The target was a DUF3574 domain-containing protein from an Acidobacteriota bacterium.

Target sequence: MLQPNSVKITMLFPLFANDRAPFPLETWKWWSRSIIAIGAYHEFFTRGEWEGQFEHHRCVTMILESDQQFEQVEAFLREAREKFGQQVMYLEAANVYFQLV

Starting nanobody, numbered sequentially: EVQLVESGGGLVQAGGSLRLSCAASGFTFNAPDSTWYRQAPGKEREWVAAITDDGATSYADSVKGRFTISRDNSKNTVYLQMNSLKPEDTAVYYCNVYIWVGPTDLEEYWGQGTQVTVSS

Here is the predicted structure of the unmutated complex.
Amino acid sequence: MLQPNSVKITMLFPLFANDRAPFPLETWKWWSRSIIAIGAYHEFFTRGEWEGQFEHHRCVTMILESDQQFEQVEAFLREAREKFGQQVMYLEAANVYFQLV
Amino acid sequence: EVQLVESGGGLVQAGGSLRLSCAASGFTFNAPDSTWYRQAPGKEREWVAAITDDGATSYADSVKGRFTISRDNSKNTVYLQMNSLKPEDTAVYYCNVYIWVGPTDLEEYWGQGTQVTVSS
């Protein structure tokens, strides 16, 4: 079994506001600029179930290279909570083995 | 250059149907959101229906169950199927698209609008 050498994070973002309206352009511009400033990432769409409702999300994953990047992620998500009008934001962290071959 | 062209508007009797199209040129519909808006005389422009890149949809309460937004990526076109039309649906309908023109640059594009008139 490989020994973990990195931390992978996963973040989920809503596609529409709680009142189902589309988010304004400025929200998505801020979102993109913030993520790119933290580090390299992968992005894809997911559908999940939360409290009896299906929800669609934009999913972002990153392999973190430092504790400083994790602090940036936490600060970003705190601001994202306000920008997306959410009570909480999803963050998952897992120990992984990462290598470029 | 990016251009959006709406079509499919017209005059229709109450209870009828119309299908609006928004055809894009100069880019592919990989943008995060495509949204139909409408503006009736003397009223503020309001969103009607939205669809994301992955096909998730959202509708304003006033049209839910009657209107269906869809997209055909092979034709770079977003559609609005409007059924059970009411006089209150009379408005100019606008297509709105967000397009990534760079890694952090998101641009907004609007069509010129297509008139929908629903007679009683």
């Amino acid at each position: 079994m490989l020994q973990p050498n990195s931390v992978k994070i996963t973040m989920l973002f809503p596609l529409f506001a709680n009142d189902r309206a589309p988010f304004p352009l400025e929200t998505w511009k801020w979102w993109s600029r913030s993520i790119i400033a933290i580090g390299a990432y992968h992005e894809f769409f997911t559908r999940g179930e939360w409290e009896g409702q299906f929800e669609h999300h934009r999913c972002v994953t990153m392999i973190l290279e430092s504790d400083q990047q994790f602090e940036q992620v936490e600060a970003f998500l705190r601001e994202a909570r306000e920008k997306f009008g959410q009570q909480v934001m999803y963050l998952e962290a897992a120990n992984v083995y990462f290598q470029l071959v | 250059e990016v251009q959006l062209v709406e079509s499919g508007g017209g005059l229709v009797q109450a209870g009828g149907s119309l299908r609006l199209s928004c055809a894009a040129s100069g880019f592919t519909f990989n943008a995060p959101d495509s949204t139909w808006y409408r503006q009736a005389p003397g009223k503020e422009r309001e969103w009607v229906a939205a669809i994301t890149d992955d096909g998730a949809t959202s509708y304003a309460d006033s049209v839910k169950g009657r209107f269906t937004i869809s997209r055909d990526n092979s034709k770079n076109t977003v559609y609005l199927q409007m059924n059970s039309l009411k006089p209150e649906d009379t408005a100019v309908y606008y297509c709105n698209v967000y397009i990534w023109v760079g890694p952090t640059d998101l641009e907004e594009y609007w069509g010129q609008g297509t008139q929908v008139t629903v007679s009683s």

All structures, and all verdicts on whether an edit helped, harmed or preserved binding, were computed rather than measured.

With Trp100→Leu in CDR3, the nanobody was predicted to form its complex far less readily than the starting design, which remained the incumbent. The tryptophan had rested against target Ser32, whereas the leucine candidate could not be placed reliably on the target. This suggested that an aliphatic side chain was a poor substitute for the broad aromatic ring.

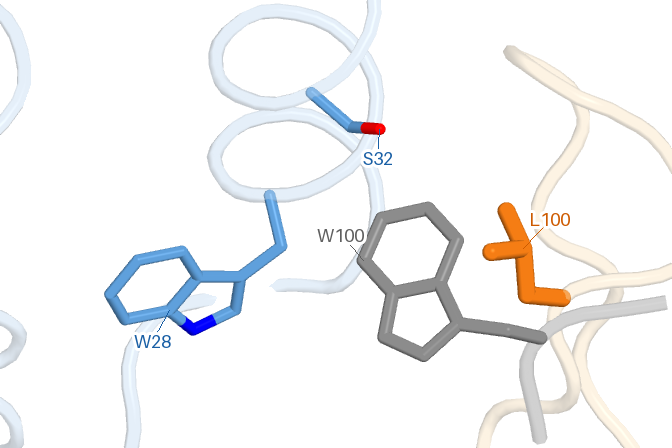
Trp100→Leu beside target Trp28 and Ser32, with the old side chain gray, the new one orange and target residues blue. Dashes in these pictures mark polar contacts in a single prediction; the description keeps to bonds found in a majority of the models.

Asp33→Asn + Ala56→Gln + Ser58→Phe + Pro103→Lys was a large predicted loss for binding. In the incumbent, Ala56 met target His56, Ser58 touched target Phe16 and hydrogen-bonded to the backbone of target Arg20, and the Pro103 backbone bonded to target Ser32. Asp33 had no steady partner. The candidate's binding mode was unresolved, and no single edit could be blamed.

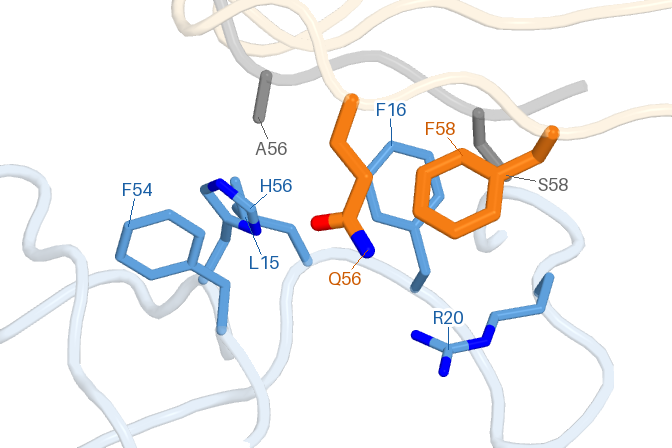
Ser58→Phe and Ala56→Gln near target Phe16, Arg20 and His56.

Introducing Asp33→Phe in CDR1 left predicted binding intact, and the incumbent stayed. The ring made new hydrophobic contact with target Leu15 and Trp28. Meanwhile, binder Leu106 lost target Lys29, and the backbone hydrogen bond to target Ser32 passed from binder Pro103 to Thr104. These shifts may have offset the added contact.

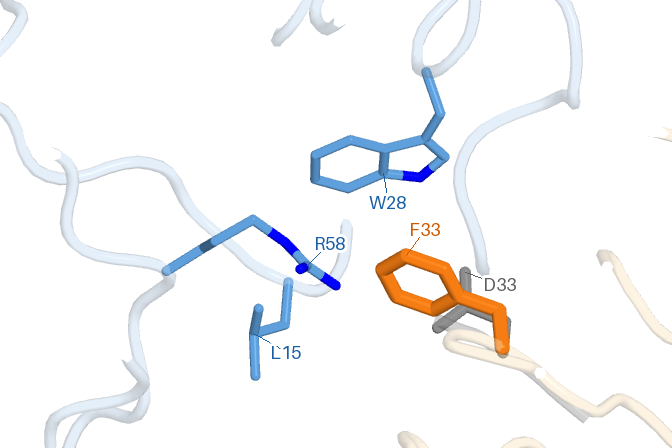
Asp33→Phe with target Leu15, Trp28 and Arg58.

With Thr104→Val in place, modelled binding was about the same as for the incumbent, and the edit was not kept. Both similarly shaped side chains lay against Arg33 and Ile36 of the target helix, so the threonine hydroxyl appeared dispensable.

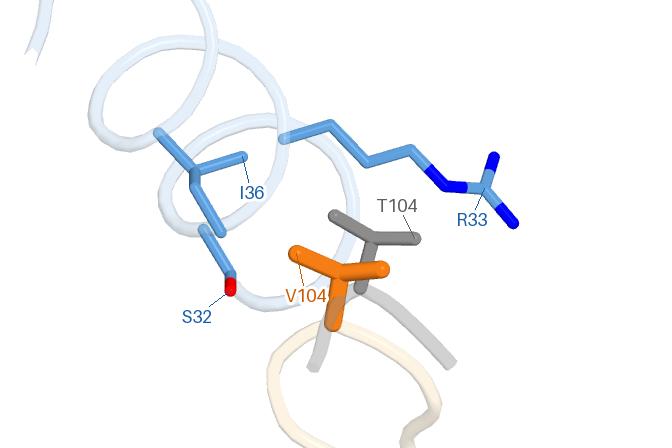
Thr104→Val against target Ser32, Arg33 and Ile36.

Tyr59→Ile in CDR2 probably left the nanobody binding just as tightly, according to the prediction, and was not adopted. Either residue only grazed target Arg20, consistent with a peripheral position.

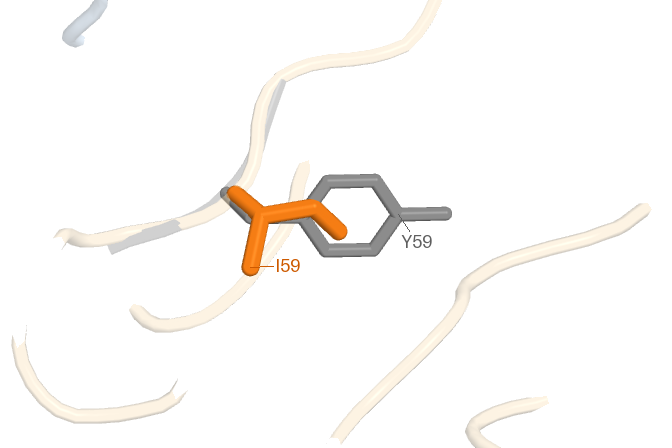
Tyr59→Ile, with no target residue near enough to be drawn.

By the model's reckoning, the Asp53→Glu candidate was a stronger binder, and it became the incumbent. Both acidic residues sat against Phe45 on a target strand. The extra methylene may have fitted the ring better, but the unchanged contacts did not explain the gain.

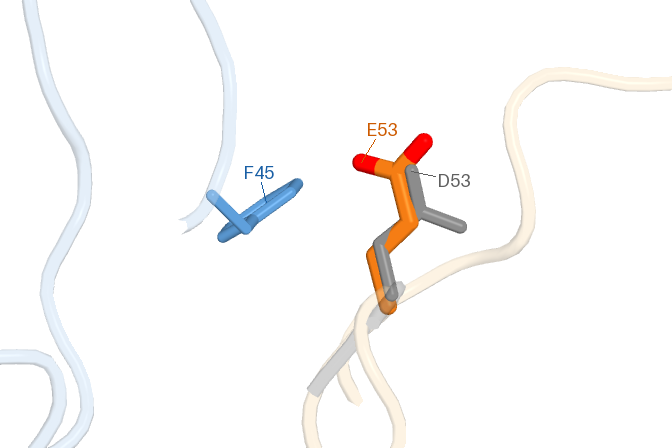
Asp53→Glu next to target Phe45.

After Pro103→Arg, the complex was expected to form as readily as before, so proline was retained. Proline had brushed target Ser32 and Tyr41, and arginine brushed Ser32 and Ile36. A salt bridge appeared between binder Asp105 and target Arg33 without evident benefit, perhaps because exposed ion pairs compete with water.

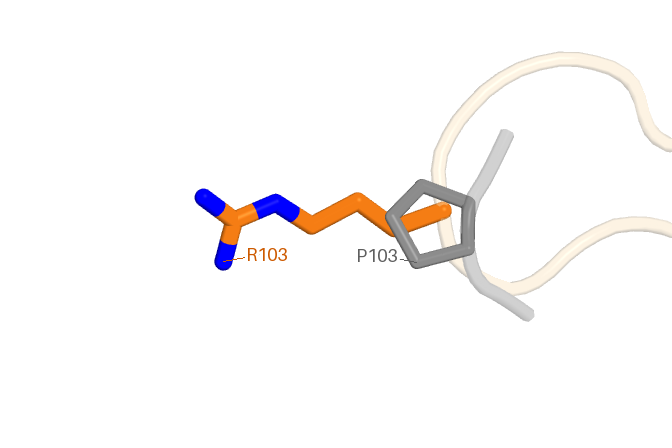
Pro103→Arg, with no target residue within drawing range.

Pro32→Phe + Asp33→Phe + Thr52→Asn + Tyr98→Lys was a computed gain for binding, and all four edits were carried forward. Where proline had made no steady contact, Phe32 engaged target Trp28 and Arg58, partners suited to an aromatic ring. Position 33 exchanged a salt bridge to target Arg58, present in the incumbent's model, for hydrophobic contact with target Leu15 and Phe16. Asn52 kept target Leu15 but lost Phe16, as did binder Ala50 for the latter. Lys98 kept target Leu25 but gave up the tyrosine's contacts with Pro24 and Trp28 and its hydrogen bonds to the Phe23 and Leu25 backbone. Binder Asp61 also paired with target Arg20. The new rings plausibly outweighed the losses, although this candidate isolated none of the edits.

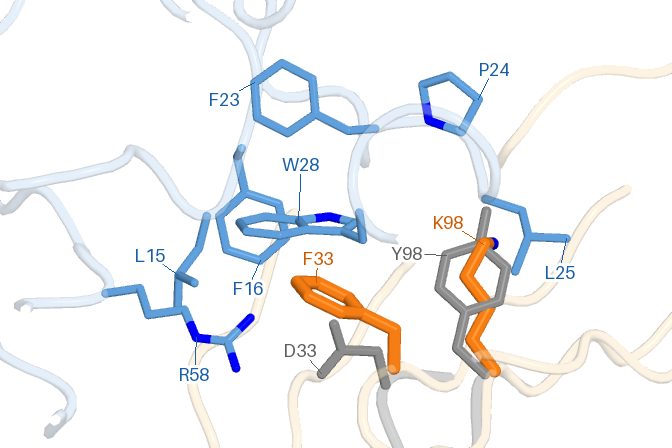
Tyr98→Lys and Asp33→Phe among target Leu15, Phe16, Phe23, Leu25 and Trp28.

Introducing Phe32→Ala lowered predicted binding, and the incumbent stood. Alanine did not reach target Trp28 or Arg58. In addition, binder Ala50 lost target Pro22 and binder Trp100 lost target Trp28. The phenyl ring therefore seemed to contribute directly and to steady other parts of the interface.

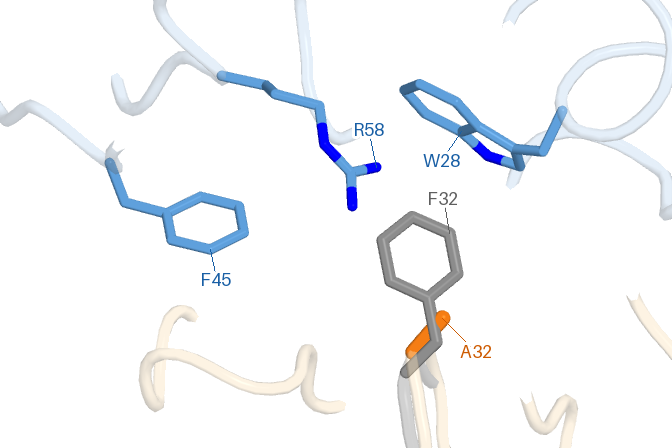
Phe32→Ala facing target Trp28, Phe45 and Arg58.

With Phe32→Gly + Ala56→Leu + Thr57→Arg + Leu106→Ile in place, computed binding was weaker than for the incumbent. Leu56 added target Leu15 and Phe16 to its His56 contact, Ile106 added target Lys29 to Leu25 and Trp28, and position 57 still only skimmed target Phe16. Binder Glu53 gained a salt bridge to target Arg58. However, Gly32 had no steady partner, binder Phe33 moved from target Leu15 and Phe16 to Trp28, and binder Asn52 lost Leu15. Removing the ring was a likely contributor, given the alanine result.

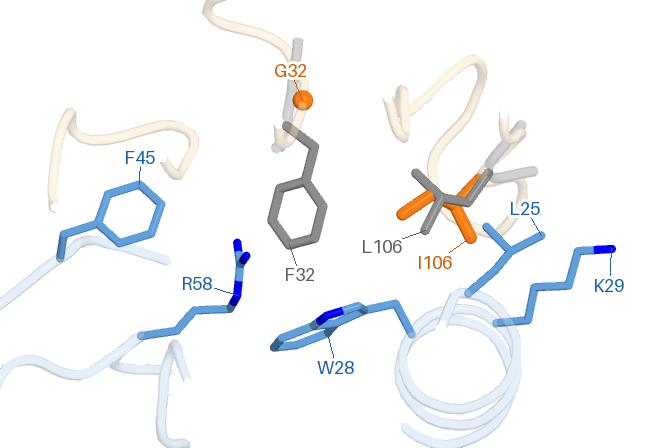
Leu106→Ile and Phe32→Gly with target Leu25, Trp28, Lys29 and Arg58.

Phe32→Trp + Ser58→Met + Tyr59→Thr + Trp100→Asp probably left the nanobody binding less tightly, as modelled, and was discarded. Trp32 preserved contact with target Trp28 and Arg58. Met58 lay against target Phe16 and Arg20 without the serine's hydrogen bond, although the Thr59 backbone now bonded to Arg20. Asp100 abandoned target Trp28 and Ser32 and scarcely reached Arg58. Losing the aromatic at position 100 was a plausible cause, but was not tested separately here.

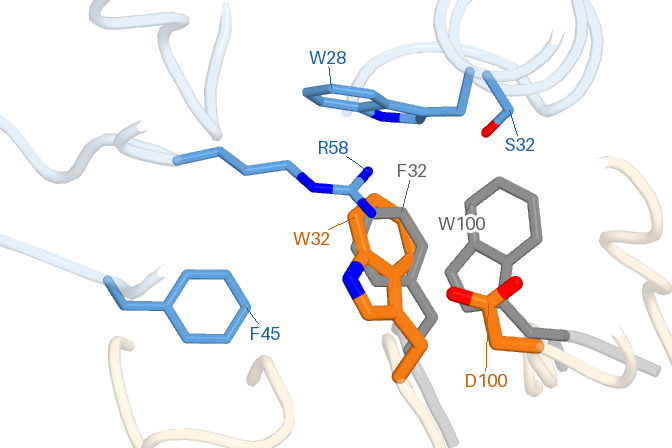
Phe32→Trp and Trp100→Asp around target Trp28, Ser32 and Arg58.

The Asp54→Met candidate was, by the model's estimate, a weaker binder than the incumbent. Methionine touched target Phe45 just as aspartate had, so the contacts offered no explanation. Aspartate often stabilizes tight turns and may have done so in CDR2.

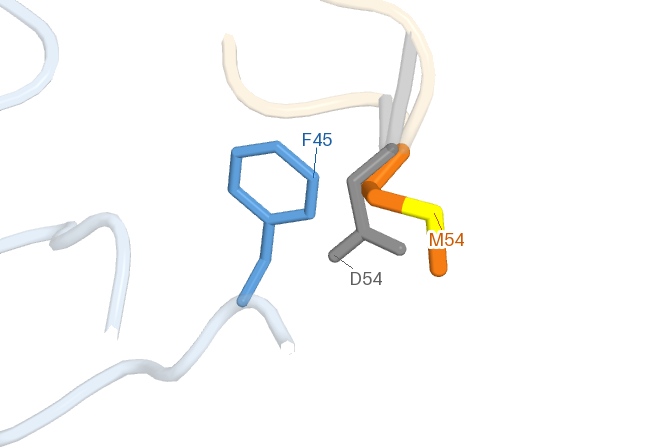
Asp54→Met alongside target Phe45.

When the nanobody carried Thr35→Ser + Ala50→Ser + Asn52→Gln + Thr57→Val, its complex was predicted to form far less readily, and the incumbent was kept. The candidate docked in a different orientation. Gln52 met target Phe16 and Arg20 instead of Leu15, and Ser50 had only marginal contact with target Pro22. Positions 35 and 57 lost their faint contacts with target Pro22 and Phe16, respectively. Chemically modest edits had together apparently upset the fit to the target loop.

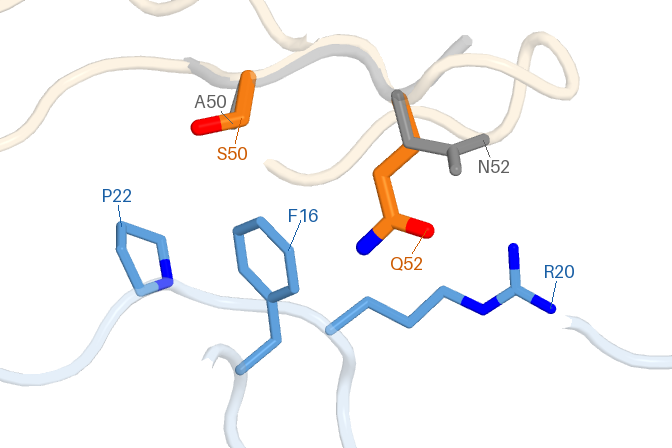
Asn52→Gln and Ala50→Ser near target Phe16, Arg20 and Pro22, with the old binder superimposed on the new pose.

Phe32→Ser was a predicted loss for binding and was dropped. Serine held neither target Trp28 nor Arg58, and neighboring binder Phe33 lost target Leu15. As with alanine, a small side chain seemed unable to fill the space the ring had occupied.

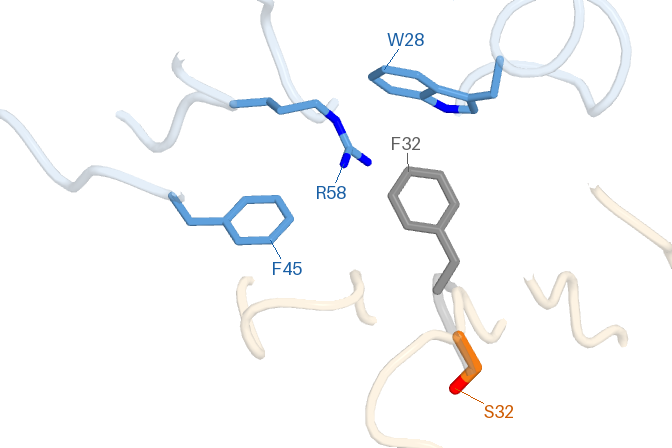
Phe32→Ser opposite target Trp28, Phe45 and Arg58.

Introducing Asn52→Leu sharply lowered modelled binding, leaving the incumbent unchanged. Leucine added target Phe16 to the existing Leu15 contact, but binder Phe33, Ala50 and Asp61 lost their respective target partners Leu15, Pro22 and Arg20. The site had accommodated threonine and asparagine, so it may have required a compact polar residue despite its hydrophobic surroundings.

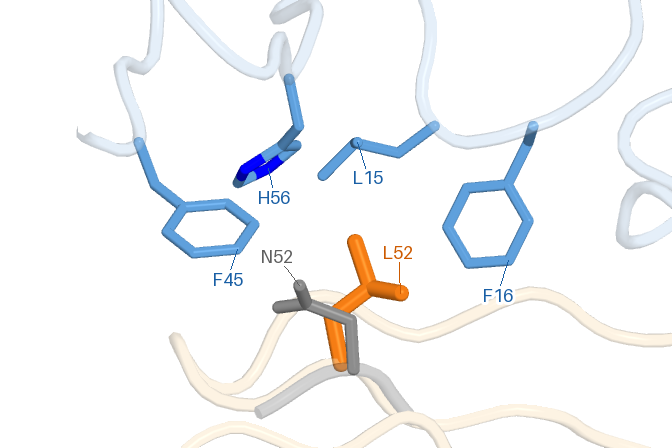
Asn52→Leu amid target Leu15, Phe16, Phe45 and His56.

With Ser58→Tyr + Thr104→Ser + Leu106→Glu + Glu108→Asp in place, predicted binding was far weaker than for the incumbent, and no dependable structure of the complex emerged. Ser58 had bonded to the target Arg20 backbone, Thr104 had covered target Ser32, Arg33 and Ile36, and Leu106 and Glu108 had both touched target Leu25. Placing a charge at position 106, against target Leu25 and Trp28, or crowding position 58 could each have been responsible.

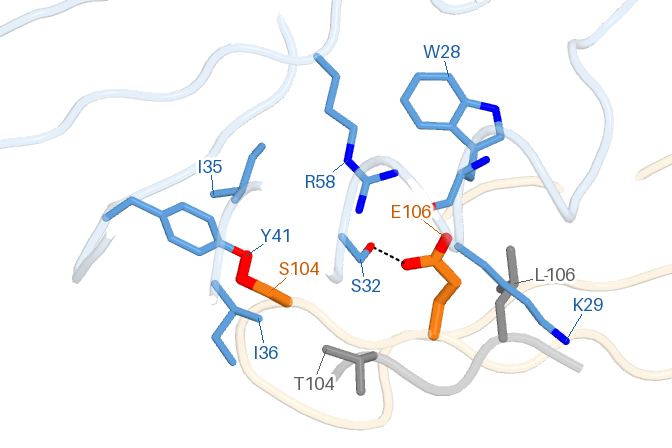
Leu106→Glu and Thr104→Ser along target Trp28, Lys29, Ser32 and Ile36.

Trp100→Tyr probably left the nanobody binding more tightly, by the computation, and this candidate became the incumbent. Tryptophan had leaned on target Trp28 and Ser32. Tyrosine instead lay against target Ser32 and Arg58 and hydrogen-bonded to both. It apparently combined the aromatic surface that leucine and aspartate had lacked with a well-placed hydroxyl.

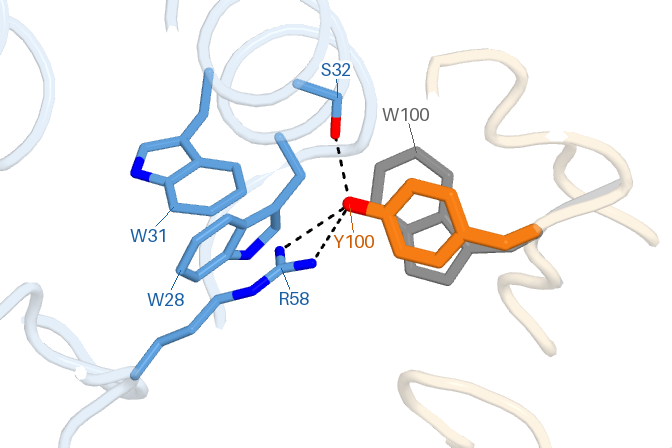
Trp100→Tyr with target Trp28, Trp31, Ser32 and Arg58.

In the model's judgment, the Ala56→Ser + Ser58→Gly + Tyr100→Ser + Thr104→Asp candidate was a weaker binder, and it was set aside. Ser56 lost target His56, Gly58 lacked the hydrogen bond to the target Arg20 backbone, and Asp104 kept target Arg33 and Ile36 but not Ser32. Ser100 had no steady contact, suggesting that a hydroxyl needed the ring's reach. A salt bridge from binder Glu53 to target Arg58 did not compensate, and the damage could not be apportioned among the edits.

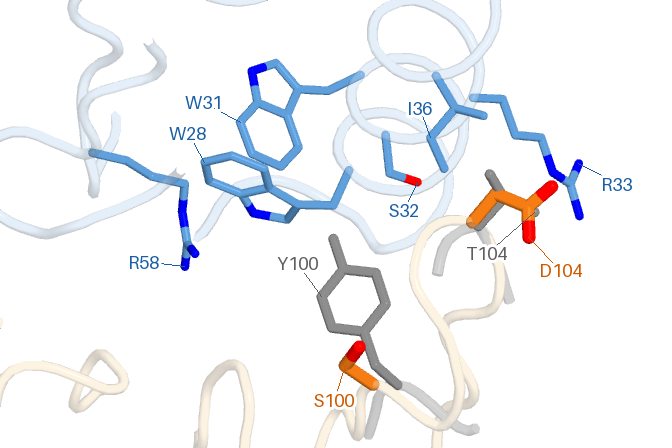
Thr104→Asp and Tyr100→Ser near target Ser32, Arg33, Ile36 and Arg58.

The best design overall was thus the Trp100→Tyr candidate, which differed from the start by Pro32→Phe + Asp33→Phe + Thr52→Asn + Asp53→Glu + Tyr98→Lys + Trp100→Tyr. It was predicted to bind far better than the starting nanobody, with a confidently modelled interface.

Final sequence: EVQLVESGGGLVQAGGSLRLSCAASGFTFNAFFSTWYRQAPGKEREWVAAINEDGATSYADSVKGRFTISRDNSKNTVYLQMNSLKPEDTAVYYCNVKIYVGPTDLEEYWGQGTQVTVSS

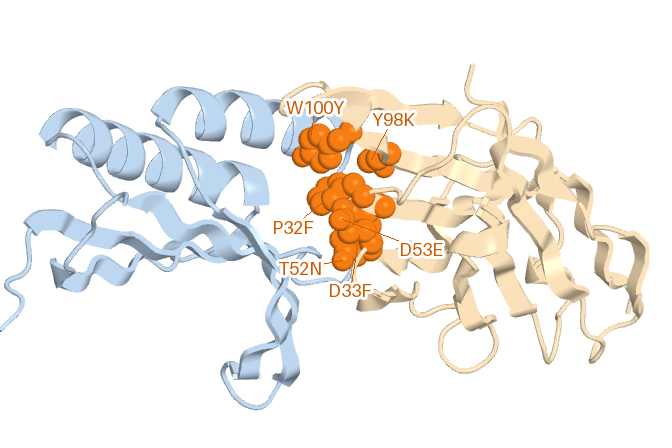
The final complex, with the target pale blue, the binder pale orange and side chains that differ from the start as orange spheres.

Against this target, the predictions favored aromatic residues at two binder positions: phenylalanine at 32, against target Trp28, Phe45 and Arg58, and tyrosine at 100, hydrogen-bonded to target Ser32 and Arg58. In CDR2 they favored a compact polar residue at 52, beside target Leu15, and glutamate at 53 and aspartate at 54, beside target Phe45. With less direct support, the preferred design used Phe33, Trp47, Ala50 and Ser58 to hold the target loop from Leu15 to Pro22, while Lys98, Thr104, Leu106 and Glu108 lined the helix from Leu25 to Ile36. Binder positions 59, 103 and 104 tolerated the single edits tried.

The predictions disfavored small residues at binder position 32, leucine at 52 or 100, and methionine at 54. Replacing Ser58 or putting a charge at 106 also warranted caution, although both were seen only in combined edits. Extra hydrophobic contacts or salt bridges were not enough for a predicted gain, particularly when they came at the expense of existing contacts.